Side-chain preferences of a minibinder against an Actinoplanes methyl-accepting chemotaxis protein

This site posed the problem of covering a long helical surface on which leucines, methionines and valines lie among charged and polar side chains. A partner has to shield the oily groups from water without stranding the polar ones. The target was a methyl-accepting chemotaxis protein from Actinoplanes, possibly a single domain of it, and the binder was a two-helix design of 74 residues.

Target sequence: MDPMLLLLREQMSRKLAEVAGAMSATMEVLSATRTIAGDVRGTESLRAAIEELGTTRDQLLNQARALDAFAPTRA

Starting binder: LSGPKKEVKKSLEKLYEEVKKATLSLIKAAEDAREDVKKSEGKKTYKKLDKFVKEFARIAKREIKDIKELLDAV

Folding the sequences together gives this model.
Amino acid sequence: MDPMLLLLREQMSRKLAEVAGAMSATMEVLSATRTIAGDVRGTESLRAAIEELGTTRDQLLNQARALDAFAPTRA
Amino acid sequence: LSGPKKEVKKSLEKLYEEVKKATLSLIKAAEDAREDVKKSEGKKTYKKLDKFVKEFARIAKREIKDIKELLDAV
Repeated sequence: MDPMLLLLREQMSRKLAEVAGAMSATMEVLSATRTIAGDVRGTESLRAAIEELGTTRDQLLNQARALDAFAPTRA
Repeated sequence: LSGPKKEVKKSLEKLYEEVKKATLSLIKAAEDAREDVKKSEGKKTYKKLDKFVKEFARIAKREIKDIKELLDAV
């Protein structure tokens, strides 16, 4: 594989991990807020946002692993 | 040689577009949840959530921009 493309893949994986970390931190705050808030309308939006963040975070992590598995030197 | 490299770059560009779209949609969803919390929980909880939502938006947009710049350099 071209060294520049390999470097690009590594940097993209790092950037995806940074975004996933920010999603996890946001999910934790939303979850804590949801627990405090109880059953009000904000709880419904919080639950939907938490679910969407989690699904997208998992998809980003799967895509990062697919980029890693594409590398010929996978251990 | 140029064909396979072009196909890899195209795949990475498609991934970038998917990540950008999903991330921008998630920022909006978090902002909407923040506003709903303001209505139900008041300003104290809103301020705490607002800080984290803004920080998420800033980090996510910066990382997306950095990926775009890397793709354009290749």

All structures and outcomes here were computed, and none was tested at the bench. Each variant was compared with the template, meaning the best design up to that point. Mutations always refer to the binder.

Leu12→Arg/Phe52→Trp lowered predicted affinity. In the template, Leu12 on the first helix lay against target Leu8 and Met12, and Phe52 on the second met target Val29. The variant could not be placed reliably, so its contacts were unknown. A charge in the nonpolar patch was a plausible cause, though the tryptophan may have contributed.

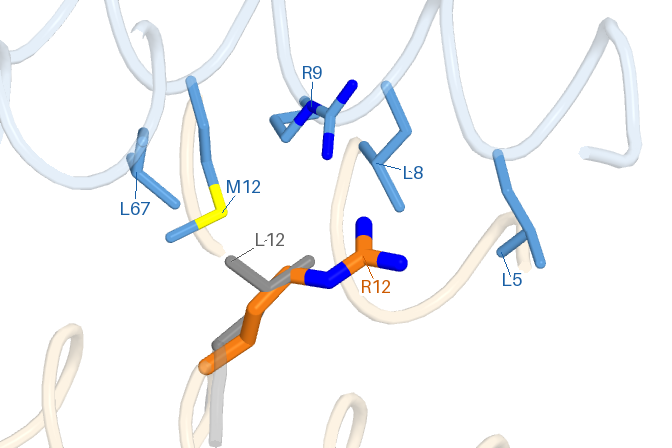
Leu12→Arg, with the old side chain in gray, the new one in orange, and target Leu5, Leu8, Arg9, Met12 and Leu67 in blue. Each close-up shows one of several predicted models, with close polar atoms joined by dashes; the text follows the consensus of the predictions, so the two can differ.

Leu12→Val/Val74→Leu also gave lower predicted affinity. Val74, at the binder's end, had rested on target Met4 and Leu8, so both mutations altered the cover over Leu8. Again no trustworthy arrangement of the complex emerged.

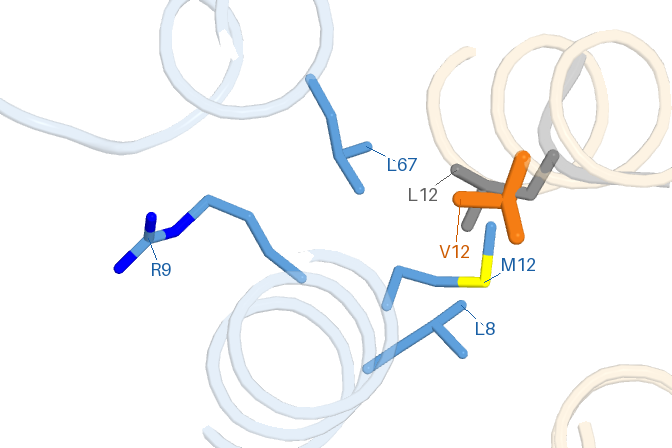
Leu12→Val beside target Leu8, Arg9, Met12 and Leu67.

With Leu12→Val alone, predicted affinity was lower, and the binder's placement remained uncertain. Valine is nonpolar, but shorter than leucine and less suited to a helix. Position 12 therefore seemed to need leucine's reach or helical preference as well as its oiliness.

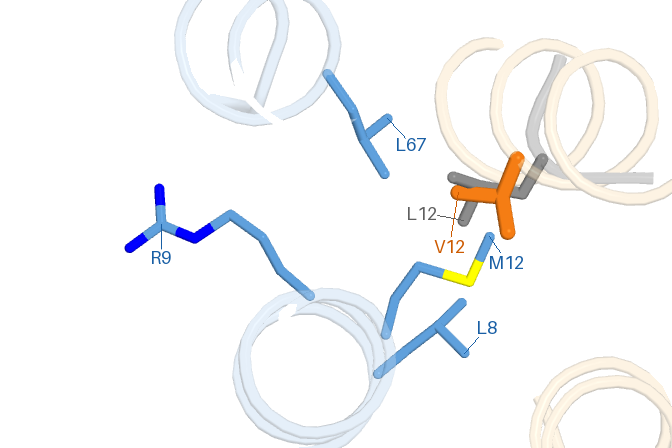
The single mutation Leu12→Val, with target Leu8, Arg9, Met12 and Leu67.

Thr23→Leu/Glu63→Phe raised predicted affinity greatly and became the template. Glu63 had formed a salt bridge with target Lys15 but sat near the like charge of target Glu18. The phenylalanine kept contact with target Lys15 and Val19 and also reached Met12 and Leu16. Leu23 settled against target Val19, which threonine had only grazed. Together the mutations probably sealed a nonpolar patch, although their shares could not be separated here.

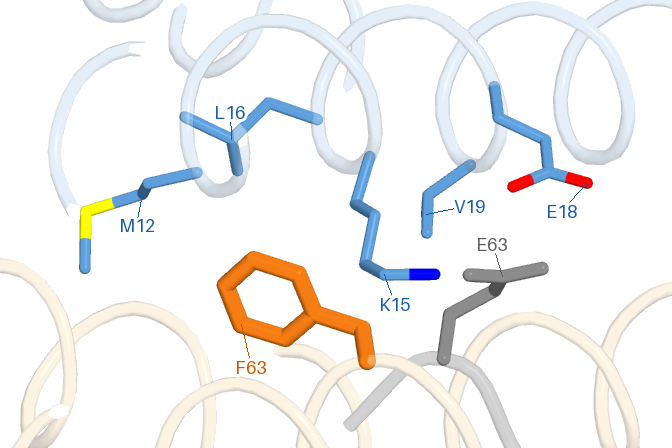
Glu63→Phe among target Met12, Lys15, Leu16, Glu18 and Val19.

Lys5→Asp gave higher predicted affinity and was carried forward. The lysine's salt bridge to target Asp2 gave way to a hydrogen bond with that residue's backbone. Asp5 kept contact with target Leu5 and added Met1, while binder Leu1 and Val8 gained contacts nearby. Aspartate often accepts hydrogen bonds from exposed amides at the start of a helix, which may explain why an acid suited a spot beside another acid.

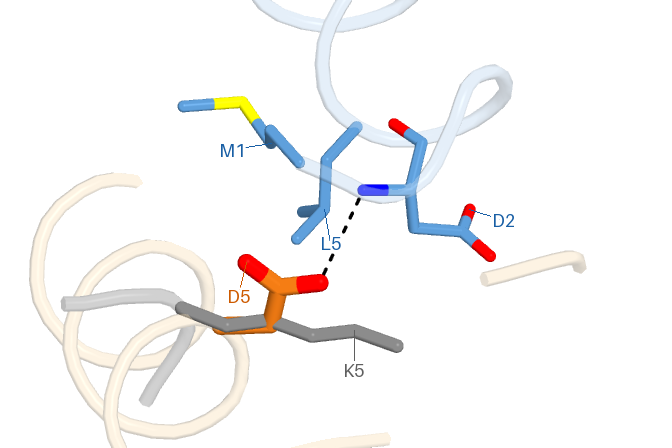
Lys5→Asp near target Met1, Asp2 and Leu5.

For Val8→Ser/Phe63→Asn, predicted affinity was far lower. Serine scarcely reached target Met1, which valine had covered. Asparagine retained target Lys15 and Val19 but lost Met12 and Leu16, and binder Asp5 came close to the charge of target Asp2. Both small polar replacements presumably left oily surface exposed.

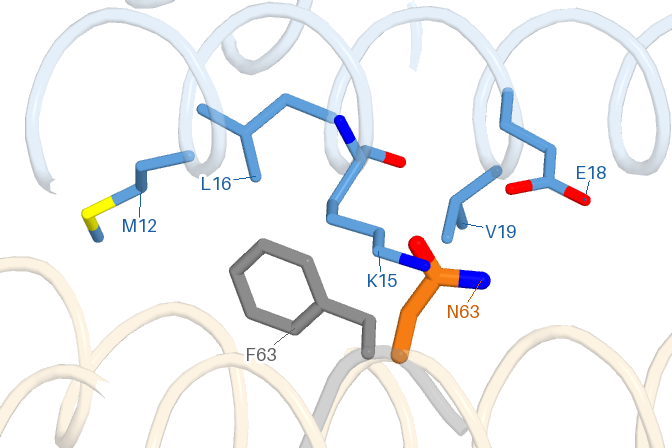
Phe63→Asn with target Met12, Lys15, Leu16, Glu18 and Val19.

Asp36→Asn lowered predicted affinity. Either side chain made a hydrogen bond to target Ser45, but binder Ala33 lost its contact with target Leu46. A charged carboxylate may have been the better partner for the serine hydroxyl, a difference that the mere presence of a bond would not reveal.

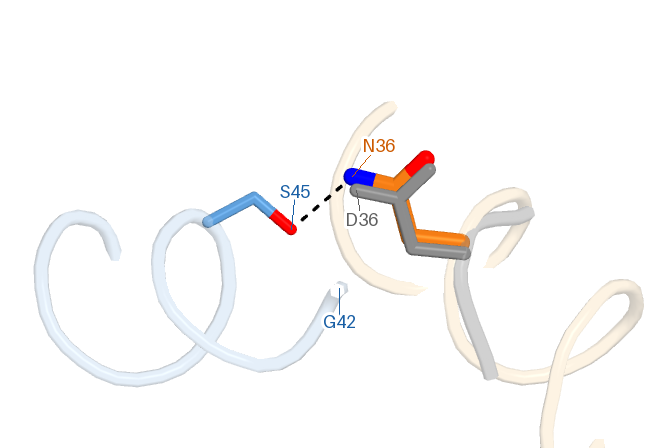
Asp36→Asn next to target Gly42 and Ser45.

Val37→Tyr/Ile59→Glu brought a large drop in predicted affinity. Tyrosine met target Thr33 and Leu46, as valine had. Ile59 had spanned target Glu18, Val19 and Ala22, whereas glutamate kept only Ala22. Repulsion from Glu18 was a likely cause, though the tyrosine's bulk could also have mattered, since binder Glu41 parted from target Ala37.

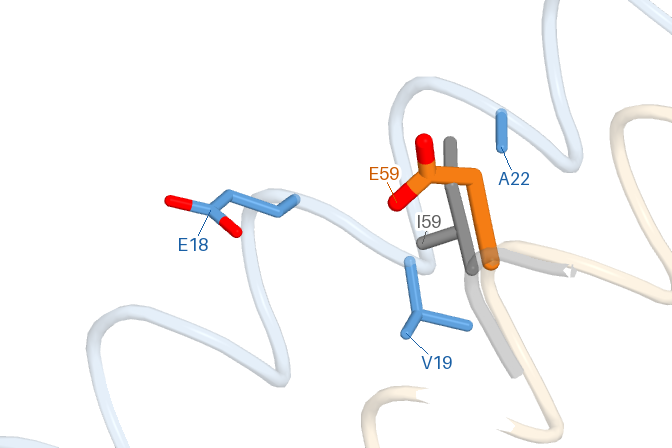
Ile59→Glu opposite target Glu18, Val19 and Ala22.

Ala29→Gly left predicted affinity about the same, and the template was retained. Alanine had only brushed target Ala49 and Glu52, and glycine still brushed Ala49. The methyl group apparently contributed little in this template.

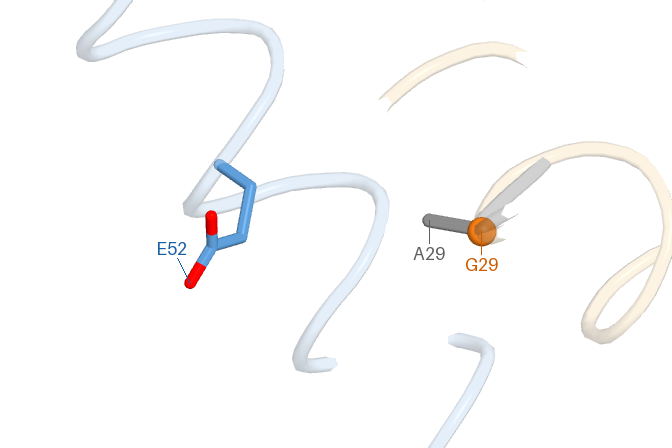
Ala29→Gly near target Glu52.

After Phe52→Leu/Ala60→Pro, predicted affinity was much lower. Leucine kept target Val29 and traded Ala25 for Thr26 and Leu30. Ala60 had hardly touched the target, and proline made no lasting contact. Because proline lacks the amide hydrogen that a helix needs, distortion of the second helix was a reasonable suspect, consistent with contacts lost at binder Leu23, Val37 and Leu49.

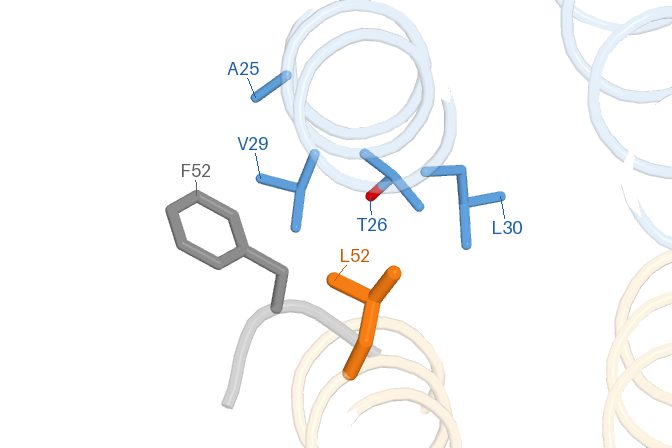
Phe52→Leu with target Ala25, Thr26, Val29 and Leu30.

Glu41→Asp/Ile67→Leu lowered predicted affinity sharply. The shorter acid in the loop no longer reached target Ala37. Leucine held target Met12 and Lys15 but lost Gln11, and neighboring binder Phe63 slipped off Met12. These conservative changes suggested that length and branching could matter even when chemical class was preserved.

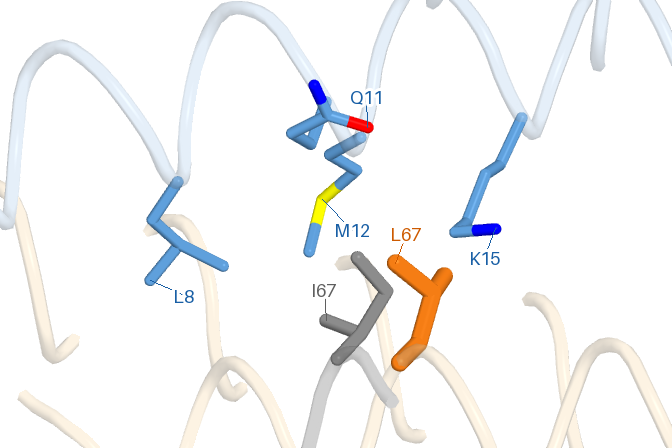
Ile67→Leu among target Leu8, Gln11, Met12 and Lys15.

Val37→Leu/Phe63→Glu gave far lower predicted affinity. Leucine preserved valine's contacts with target Thr33 and Leu46. Glutamate restored the salt bridge to target Lys15, but abandoned Met12 and Leu16 and again approached Glu18. The ion pair was probably poor compensation for the ring's nonpolar cover.

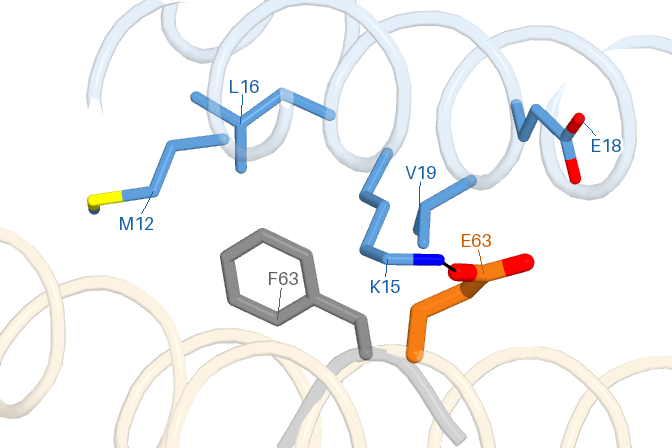
Phe63→Glu beside target Met12, Lys15, Leu16, Glu18 and Val19.

With Ala33→Val/Phe52→Glu, predicted affinity was essentially unchanged, and neither mutation was kept. Valine touched target Ser45 as well as Leu46, while binder Val37 lost Leu46. Glu52 gave up target Ala25 but still lay against Val29, with a backbone hydrogen bond to Thr26. A ring at position 52 thus appeared dispensable, unless opposing effects had cancelled.

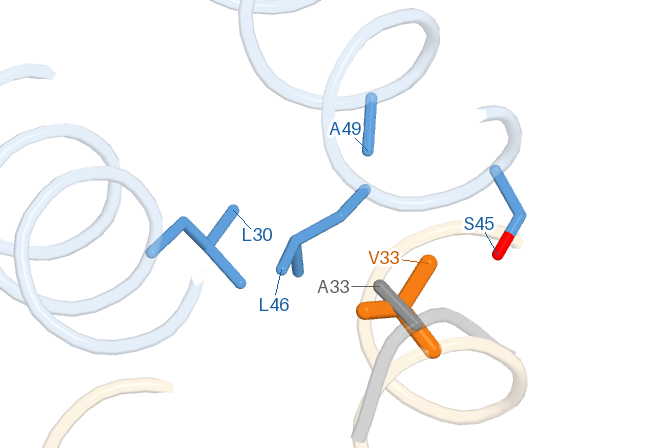
Ala33→Val near target Leu30, Ser45, Leu46 and Ala49.

Leu23→Ile/Ala33→Leu came out lower in predicted affinity. Isoleucine maintained the contact with target Val19. Leu33 reached target Leu30 and Ala49 in addition to Leu46, yet binder Asp36 lost its hydrogen bond to Ser45 and binder Val37 lost Leu46. The larger side chain may have gained its contacts by displacing its neighbors.

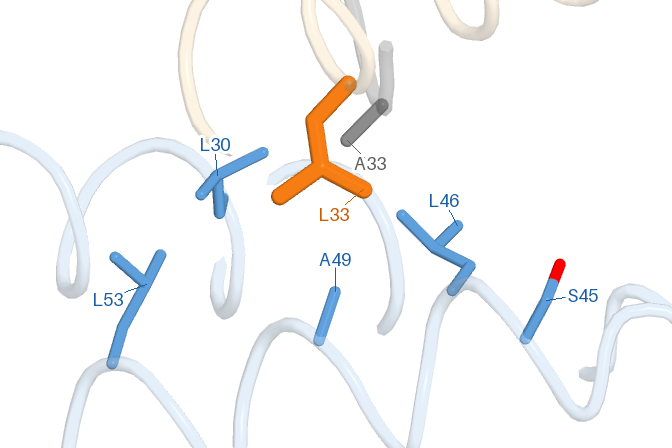
Ala33→Leu with target Leu30, Ser45, Leu46, Ala49 and Leu53.

Glu41→Ile/Phe52→Tyr had higher predicted affinity and became the template. Isoleucine met target Ala37, as glutamate had. Tyrosine kept target Ala25 and Val29, with a backbone hydrogen bond to Thr26 that had also been seen with phenylalanine. The contacts did little to explain the gain, although a nonpolar residue may have suited Ala37 better.

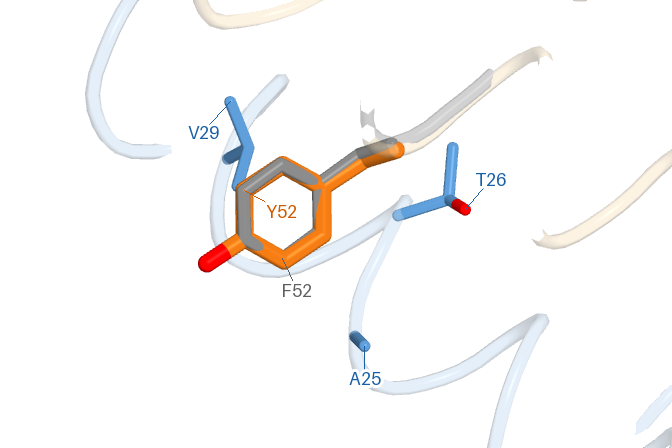
Phe52→Tyr against target Ala25, Thr26 and Val29.

For Ala33→Tyr/Ser40→Gln, predicted affinity fell steeply. Tyrosine lost alanine's contact with target Leu46 and only skimmed Ala48. Where serine had loosely approached the target's loop, glutamine made hydrogen bonds to the Gly42 backbone and to Ser45. Binder Val37 and Thr45, however, both lost target Thr33. The ring was probably too large for its place, and the new bonds did not rescue the pair.

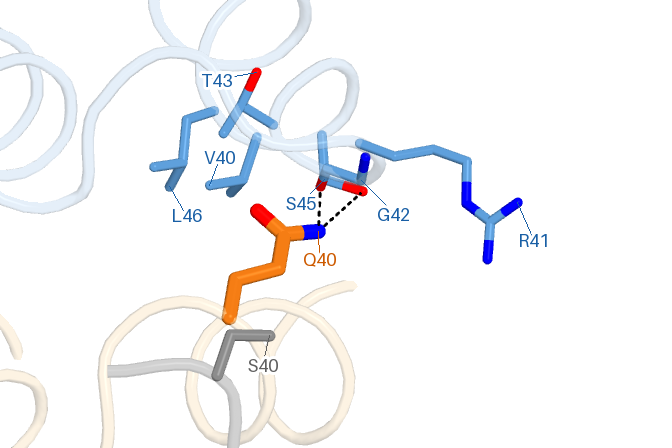
Ser40→Gln beside target Val40, Arg41, Gly42, Thr43, Ser45 and Leu46.

Leu26→Asp/Ile59→Lys raised predicted affinity, and both mutations were carried forward. Aspartate kept leucine's contacts with target Leu53 and Thr56, added Met23 and formed a hydrogen bond to Thr56, despite the nearby charge of target Glu52. Lysine gave up target Val19 and Ala22 but stayed against Glu18. Charge complementarity there would fit the poor result of the variant carrying Glu59, but no salt bridge was seen, and neither mutation was tested alone.

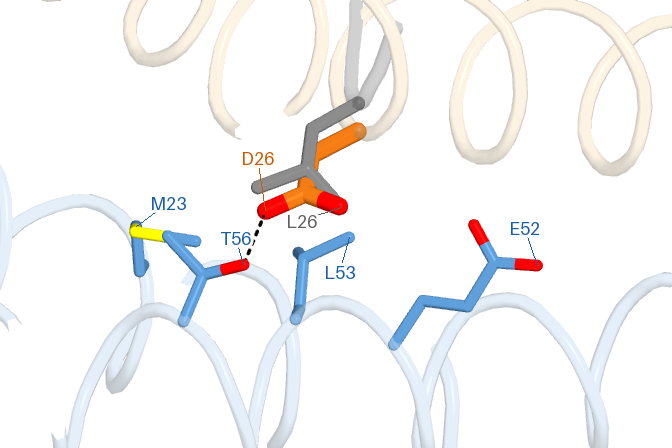
Leu26→Asp among target Met23, Glu52, Leu53 and Thr56.

Ala30→Tyr/Tyr52→His made predicted affinity much lower. Ala30 had lightly touched target Ala49, and tyrosine found no stable partner. Histidine retained target Thr26 and Val29 but lost Ala25. Binder Asp26, Ala29 and Ala33 each lost a contact, suggesting that the new bulk disturbed this stretch of the first helix.

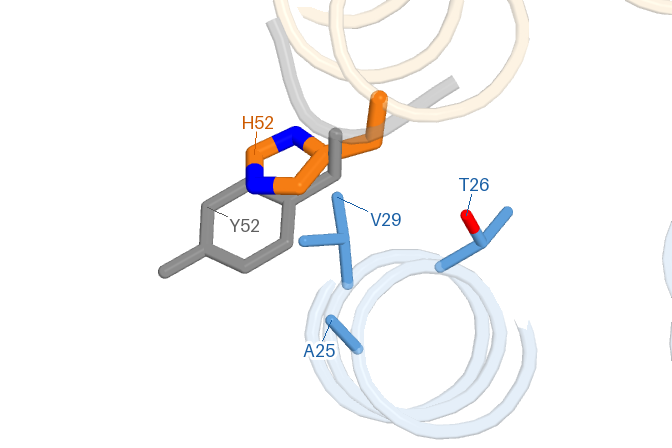
Tyr52→His with target Ala25, Thr26 and Val29.

Phe56→Tyr/Val74→Gln lowered predicted affinity. Tyrosine added target Val19 and Ala22 to the existing Met23 contact, while glutamine kept target Met4 and lost Leu5. Binder Ser40, Ile41 and Lys48 also lost contacts. Either new polar group may have been costly to place against nonpolar surface.

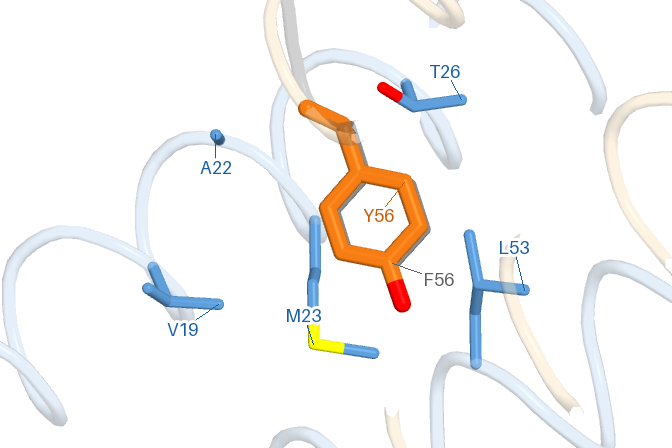
Phe56→Tyr near target Val19, Ala22, Met23, Thr26 and Leu53.

The best design overall carried Lys5→Asp/Thr23→Leu/Leu26→Asp/Glu41→Ile/Phe52→Tyr/Ile59→Lys/Glu63→Phe. Its predicted affinity was far higher than that of the start, and its interface was modelled with confidence.

Final binder: LSGPDKEVKKSLEKLYEEVKKALLSDIKAAEDAREDVKKSIGKKTYKKLDKYVKEFARKAKRFIKDIKELLDAV

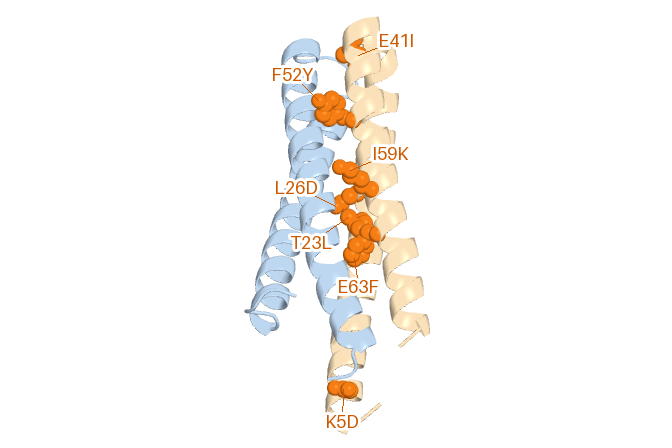
The final complex, with the target in pale blue, the binder in pale orange and the side chains that differ from the start as orange spheres.

The predictions favored a long nonpolar seam, with binder Leu12 against target Leu8 and Met12, Leu23 against target Val19, and Phe63 over target Met12 and Leu16, flanked by binder Ile67. Binder Ile41, Tyr52, Phe56 and Val74 extended this cover, although position 52 showed some tolerance. Polar groups were favored where they had specific partners: Asp5 at the backbone of target Asp2, Asp26 at target Thr56, Asp36 at target Ser45 and Lys59 beside target Glu18. Among these preferences, only those at positions 5, 12 and 36 rested on single mutations.

The predictions disfavored variants that shortened or charged Leu12, made position 63 polar, placed an acid near target Glu18 or put proline in the second helix. They also leaned toward keeping alanine at binder positions 30 and 33 and valine at 37, where the target appeared to leave little room for large side chains.